# A nanobody against an antibiotic biosynthesis monooxygenase

The target was an antibiotic biosynthesis monooxygenase from Actinomycetes, or possibly one domain of it.

Target sequence: MFAVTRLRVPEDDVPAFTAAVDALLAALAARPGHRGGDVGRCVDDPALWALVTRWDGVGAYRRALSAAEVKIAGAPVWVHALDEPGVYDPI

Starting nanobody, numbered sequentially along the chain: QVQLVESGGGLVQAGDSLRVSCAGSGFHFRNSNMGWFRQAPGKEREFVASISYTGLTAYADSVRGRFTISRDNAESMMYLQMNSLKPEDTAVYYCAAVVLEERGRDERKVDLYWGQGTQVTVSS

Predicted complex (target, then binder):
Amino acid sequence: MFAVTRLRVPEDDVPAFTAAVDALLAALAARPGHRGGDVGRCVDDPALWALVTRWDGVGAYRRALSAAEVKIAGAPVWVHALDEPGVYDPI
Amino acid sequence: QVQLVESGGGLVQAGDSLRVSCAGSGFHFRNSNMGWFRQAPGKEREFVASISYTGLTAYADSVRGRFTISRDNAESMMYLQMNSLKPEDTAVYYCAAVVLEERGRDERKVDLYWGQGTQVTVSS
Repeated sequence: MFAVTRLRVPEDDVPAFTAAVDALLAALAARPGHRGGDVGRCVDDPALWALVTRWDGVGAYRRALSAAEVKIAGAPVWVHALDEPGVYDPI
Repeated sequence: QVQLVESGGGLVQAGDSLRVSCAGSGFHFRNSNMGWFRQAPGKEREFVASISYTGLTAYADSVRGRFTISRDNAESMMYLQMNSLKPEDTAVYYCAAVVLEERGRDERKVDLYWGQGTQVTVSS
């Protein structure tokens, strides 16, 4: 499965955001069932970002989000997240 | 030898303020993301607040506007100022540090450390 989180980040916040998302990706990569992750900035709208992570299953993803090191690293990232569904079953 | 030592817990009345502290040693404090968690009797440990090594803060909804997390990198200290305390805030408060070590370009190690906890009790 993969998870997609879209985020809206003001230009003034970008340096702190990129440091925070780097720490979050490192914390997620250490969790069981992690298969990859990437973050990108939208070409057509520079305030819009996407965080994509891949996992063995929804359970692995949910357990990773519950880990304290992921909560600490993720909190300053998720404050920018859009309120939308983000968990996908690949075809 | 990573150590985190909390202090400043105690018994207070509803509406009071209290500041808890966390002293860190044995790691690069200024490069570590840190946070506070709490655990009430019969409940799971829950996130309270975090502060990144760049100073960016975040809070659980239940404490936003009442609690303030801060850090002093020179003294290797993290603080949680708790204002307008409620009986629901009664818990053991734990300091946590996330230490990120790079082992080359493609390898990073993430280590999580906990303090022993400090008891905060808020009476009606």

All structures and binding effects described here were predicted by computation, not measured by experiment.

## The loops facing the target's helices

Trial 1 introduced G35L/L56I into the nanobody, and predicted binding became far weaker. G35 in CDR1 had grazed target I72, while L56 in CDR2 had rested against target P76. The model could not place the variant reliably. A leucine where there had been no side chain may have crowded I72, but the two swaps were not separated. The starting design remained the parent sequence, the one on which further swaps were made.

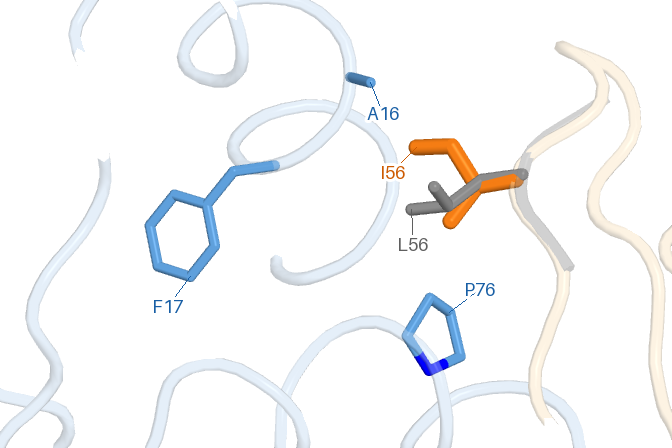
L56I near target A16, F17 and P76, with the variant laid onto the earlier pose and, as in all close-ups, the old side chain gray, the new one orange and the target blue. Dashes in these pictures mark polar contacts in a single prediction; the text goes by what most predictions agree on, which may be fewer bonds.

Trial 2, M34I, made the nanobody less likely to bind, by the model, and was dropped. This CDR1 position only brushed target I72 with either side chain, and binder T54 gained a contact with target A16. The contacts did not explain the loss. Position 34 usually points into a nanobody's core, where a branched residue may have fitted less well.

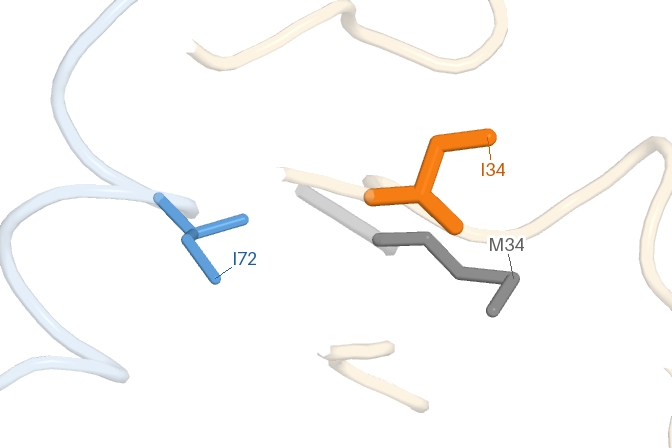
M34I beside target I72.

With V110M in trial 3, predicted binding was far weaker. The CDR3 valine had lain against target A26, A27 and E69, whereas the variant had no dependable placement. Alanines leave a helix surface close to its backbone, which probably suited compact valine better than long methionine. V110 stayed.

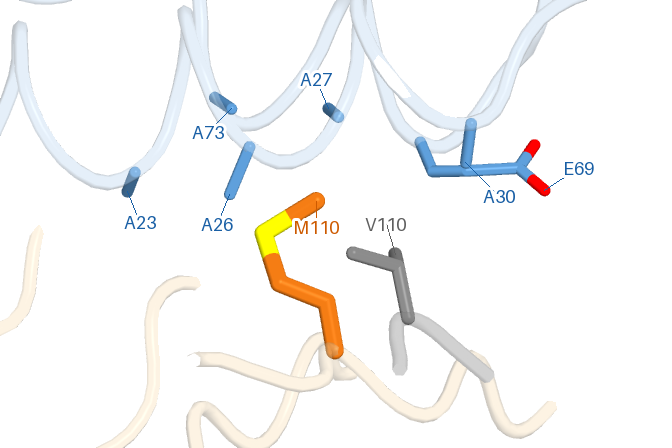
V110M among target A23, A26, A27, A30, E69 and A73.

## CDR2 and the surface around target P76

Trial 4 made the swap A58G, and predicted binding was far stronger. The CDR2 alanine had pressed against target A75; glycine only skimmed A75, P76 and V79. Binder S50 gained a hydrogen bond to the backbone of target I72, and binder T54 reached target A16, while L56 lost target P76 and L112 lost target E69. Removing a methyl group plausibly let CDR2 settle differently against the helix. This variant became the parent sequence.

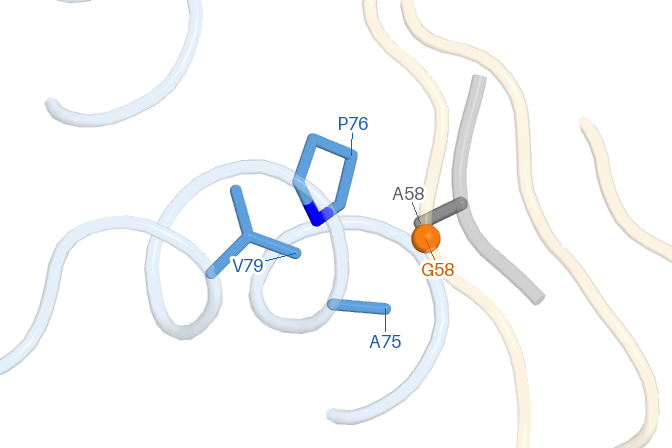
A58G facing target A75, P76 and V79.

In trial 5, T57P weakened predicted binding. Threonine had lightly touched target P76 and V79, and proline kept only the touch on P76, although binder L56 regained its contact there. Proline restricts the backbone and lacks an amide hydrogen, either of which could have disturbed this stretch of CDR2. The swap was discarded.

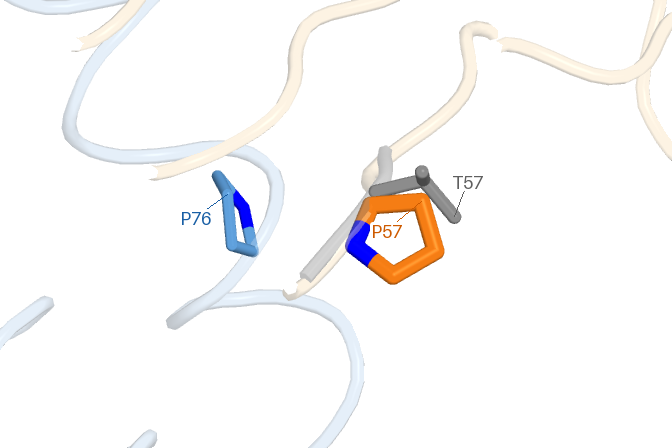
T57P next to target P76.

The L56P/L100D variant of trial 6 was less likely to bind, by the model, and was set aside. P56 met target A16 as leucine had, but D100 in CDR3 lost leucine's hold on target A23. Binder Y53, T54 and V110 also parted from target A19, A16 and A26, respectively. Aspartate is a poor partner for an alanine surface, though the proline could equally have contributed.

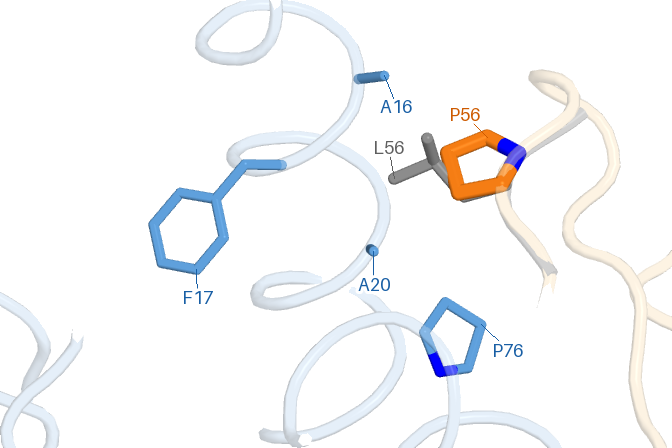
L56P with target A16, F17, A20 and P76.

## Target I72 and the nearby alanines

Trial 7 combined N33I/Y53N and gave stronger predicted binding. In CDR1, asparagine had only grazed target A23, I72 and A73, whereas isoleucine nestled against I72 and A73. In CDR2, N53 gave up the tyrosine's contact with target A19, and binder S52 came to rest on target P76. A better nonpolar match at position 33 was a plausible cause, but neither swap was tested alone. Both entered the parent sequence.

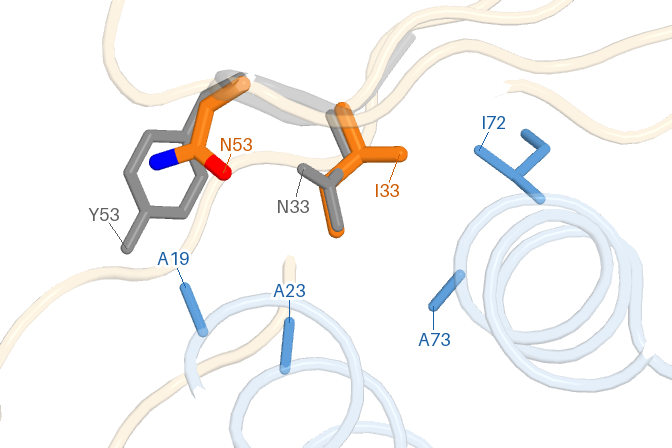
N33I/Y53N with target A19, A23, I72 and A73.

Predicted binding was weaker after T54I in trial 8. Isoleucine lay against target A16 just as threonine had, so replacing the hydroxyl with a nonpolar group brought no new partner. Binder S52 also slipped off target P76, although the contacts offered no firm explanation for the result. The parent sequence kept T54.

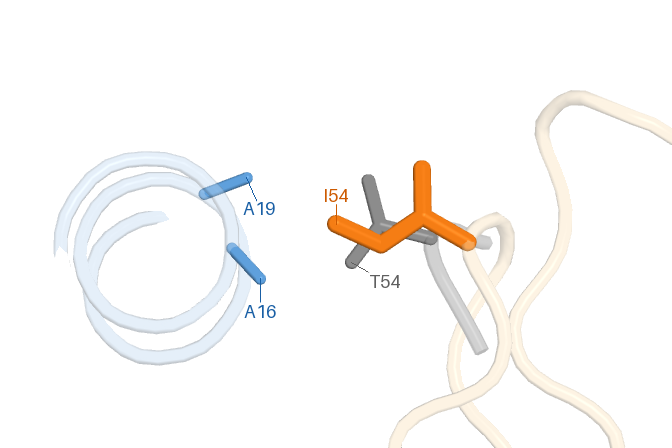
T54I near target A16 and A19.

## The rim at target D22 and the CDR2 face

Trial 9 tested R108S, which left the nanobody less likely to bind, by the model. The CDR3 arginine had formed a salt bridge with target D22 and a hydrogen bond to its backbone. Serine lost both and merely brushed target A26, probably because it was too short to engage this part of the helix. R108 was retained.

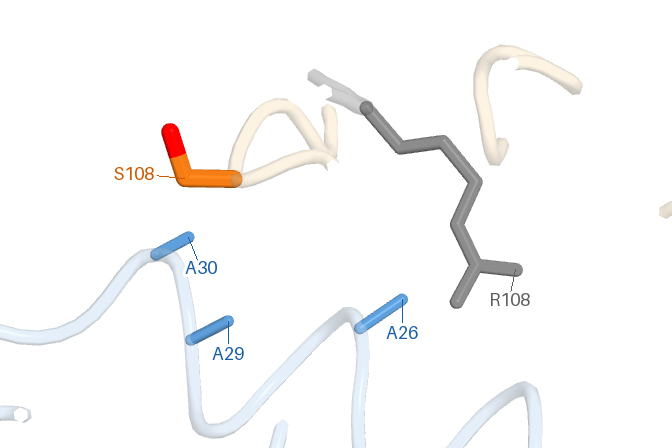
R108S near target A26, A29 and A30, with the old binder laid onto the new pose.

For I33P/T54I in trial 10, predicted binding was about unchanged. P33 only skimmed target A23 and I72, in place of isoleucine's closer fit on I72 and A73, while I54 covered target A19 as well as A16. Binder V110 gained target A30, and S52 lost target P76. Since T54I alone had been unfavorable, proline apparently offset its cost in this combination. Neither swap was kept.

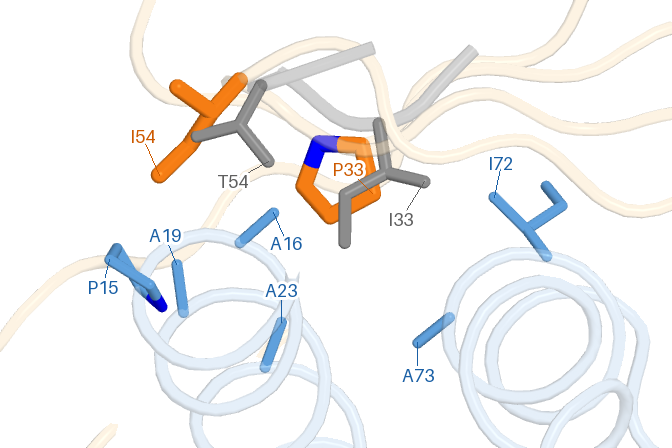
I33P/T54I with target P15, A16, A19, A23, I72 and A73.

Trial 11 brought in S52R/G58R, and the nanobody was far less likely to bind, by the model. S52 had sat against target P76, and G58 had lain just within reach of target A75, P76 and V79. No trustworthy complex emerged for the variant. Long, charged side chains probably found neither room nor an acidic partner on this patch, although their separate effects were unknown. Both were rejected.

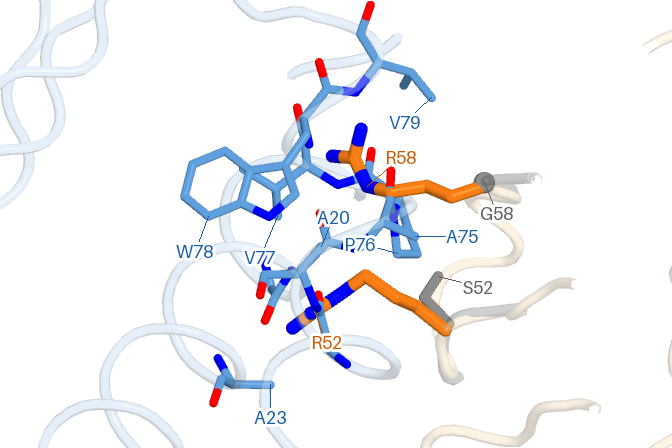
S52R/G58R laid onto the earlier pose, near target A19, A20, A23 and the stretch from A73 to V79.

R108Y, in trial 12, made no appreciable difference to predicted binding. The bonds to target D22 disappeared, but tyrosine leaned on target A26, as did binder L100, while binder S52 lost target P76. Taken with the serine result, this suggested that position 108 needed a side chain large enough to engage the helix, whether through charge or through nonpolar contact. The parent sequence kept arginine.

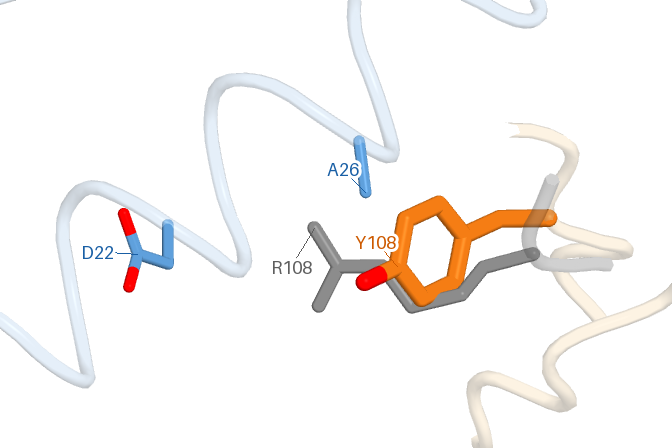
R108Y beside target D22 and A26.

## The patches at target A16 and I72

Trial 13 paired T54M/V98L, and predicted binding grew stronger. M54 extended from target A16 to P15, and L98 in CDR3 kept valine's partners, target E69 and I72. Binder L112 gained contacts with target A68 and I72, while F37 lost target K71 and V110 lost target E69. The longer nonpolar side chains may have filled the interface more fully, though the gain could not be assigned to either one. The pair was carried into the parent sequence.

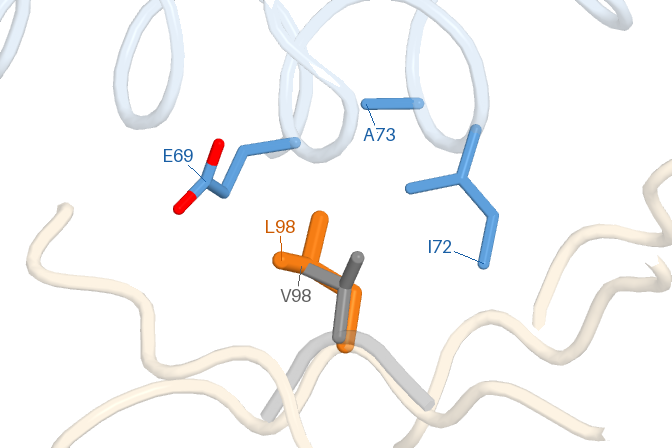
V98L with target E69, I72 and A73.

With I33V/Y59M in trial 14, the nanobody was about as likely to bind as before, by the model. The shorter V33 held target I72 but no longer reached A73. In CDR2, M59 lost the tyrosine's faint touch on target A75. These lost contacts appeared to matter little, at least in combination, and the parent sequence was left as it stood.

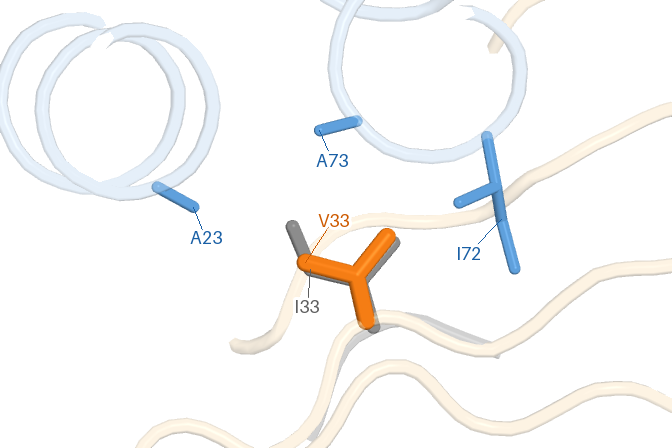
I33V near target A23, I72 and A73.

Trial 15, M54R/L56F, produced weaker predicted binding. R54 kept target A16 but lost P15. F56 preserved leucine's contacts with target A16 and F17 and added D13 and H80, so touching more of the target did not ensure a better outcome. The charge at position 54 or the bulk at position 56 may have been responsible. Neither swap was adopted.

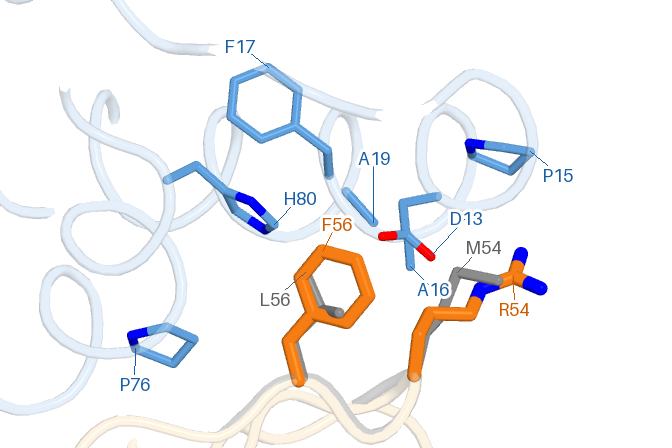
M54R/L56F among target D13, P15, A16, F17, A19, P76 and H80.

Predicted binding became far weaker with I33K/L98R in trial 16. Both original side chains had enclosed target I72, with I33 also meeting target A73 and L98 meeting target E69. The model found no reliable arrangement for the variant. Although E69 offered a possible salt bridge, burying positive charges around I72 was probably too costly. The pair was discarded.

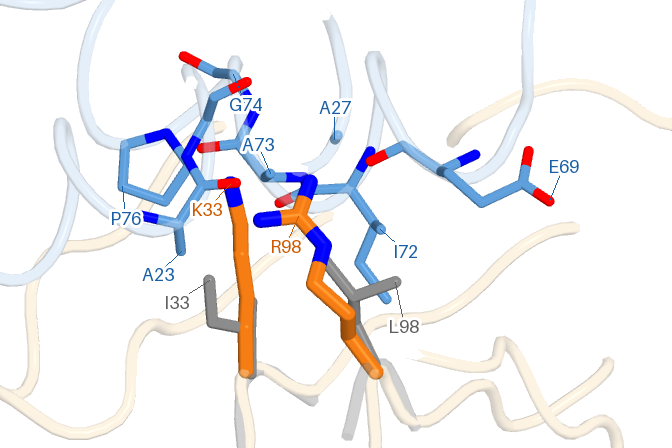
I33K/L98R laid onto the earlier pose, near target A23, L24, A27, E69, I72, A73, G74 and P76.

In trial 17, L112I left predicted binding essentially the same. Leucine in CDR3 had contacted target A68, E69 and I72, and isoleucine retained A68 and E69. The position seemed to tolerate either shape of nonpolar side chain, even without reaching I72. L112 was retained.

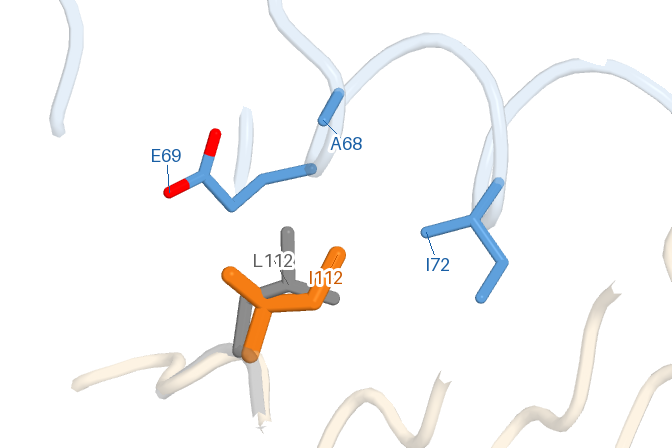
L112I with target A68, E69 and I72.

## The complete interface

The best design overall came from trial 13 and carried N33I/Y53N/T54M/A58G/V98L. Its predicted binding was far stronger than that of the starting nanobody, and its interface was modelled with confidence.

Final nanobody: QVQLVESGGGLVQAGDSLRVSCAGSGFHFRNSIMGWFRQAPGKEREFVASISNMGLTGYADSVRGRFTISRDNAESMMYLQMNSLKPEDTAVYYCAALVLEERGRDERKVDLYWGQGTQVTVSS

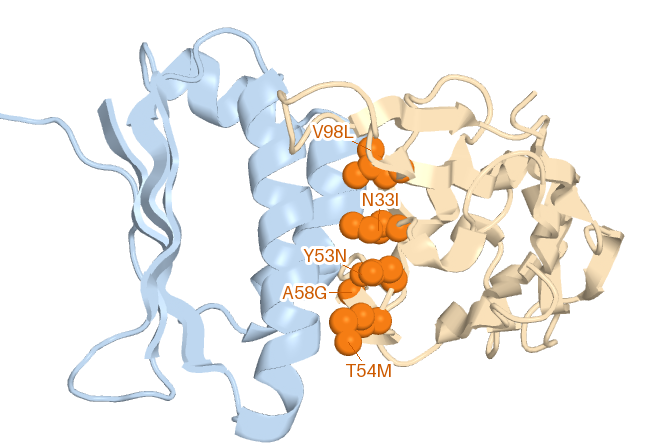
The whole final complex, with the target pale blue, the binder pale orange and the side chains that differ from the start shown as orange spheres.

The predictions favored a close, largely nonpolar fit against the target's helices. Target I72 was the center, surrounded by binder I33, L98 and L112 and the framework residues F37 and F47, with S50 hydrogen-bonding to its backbone. Framework W114 covered neighboring target A68. Moderate nonpolar side chains suited the loop positions here, with some latitude in shape at 33 and 112.

Opposite target A75 and P76, the predictions favored small residues: glycine at binder position 58, the clearest single gain, and serine at 52. Binder M54 and L56 covered target P15, A16 and F17, although methionine's advantage was seen only together with V98L. Against target A26 and A27, compact valine was preferred to methionine at binder position 110. Position 108 did equally well with arginine reaching target D22 or tyrosine lying against A26.

The predictions argued against isoleucine at binder position 34, proline at 57, serine at 108 and T54I on its own. With the caution that the evidence came from paired swaps, they also argued against added bulk at binder positions 35, 52 and 58, and against new charges facing target I72 or the alanine-rich surfaces around it.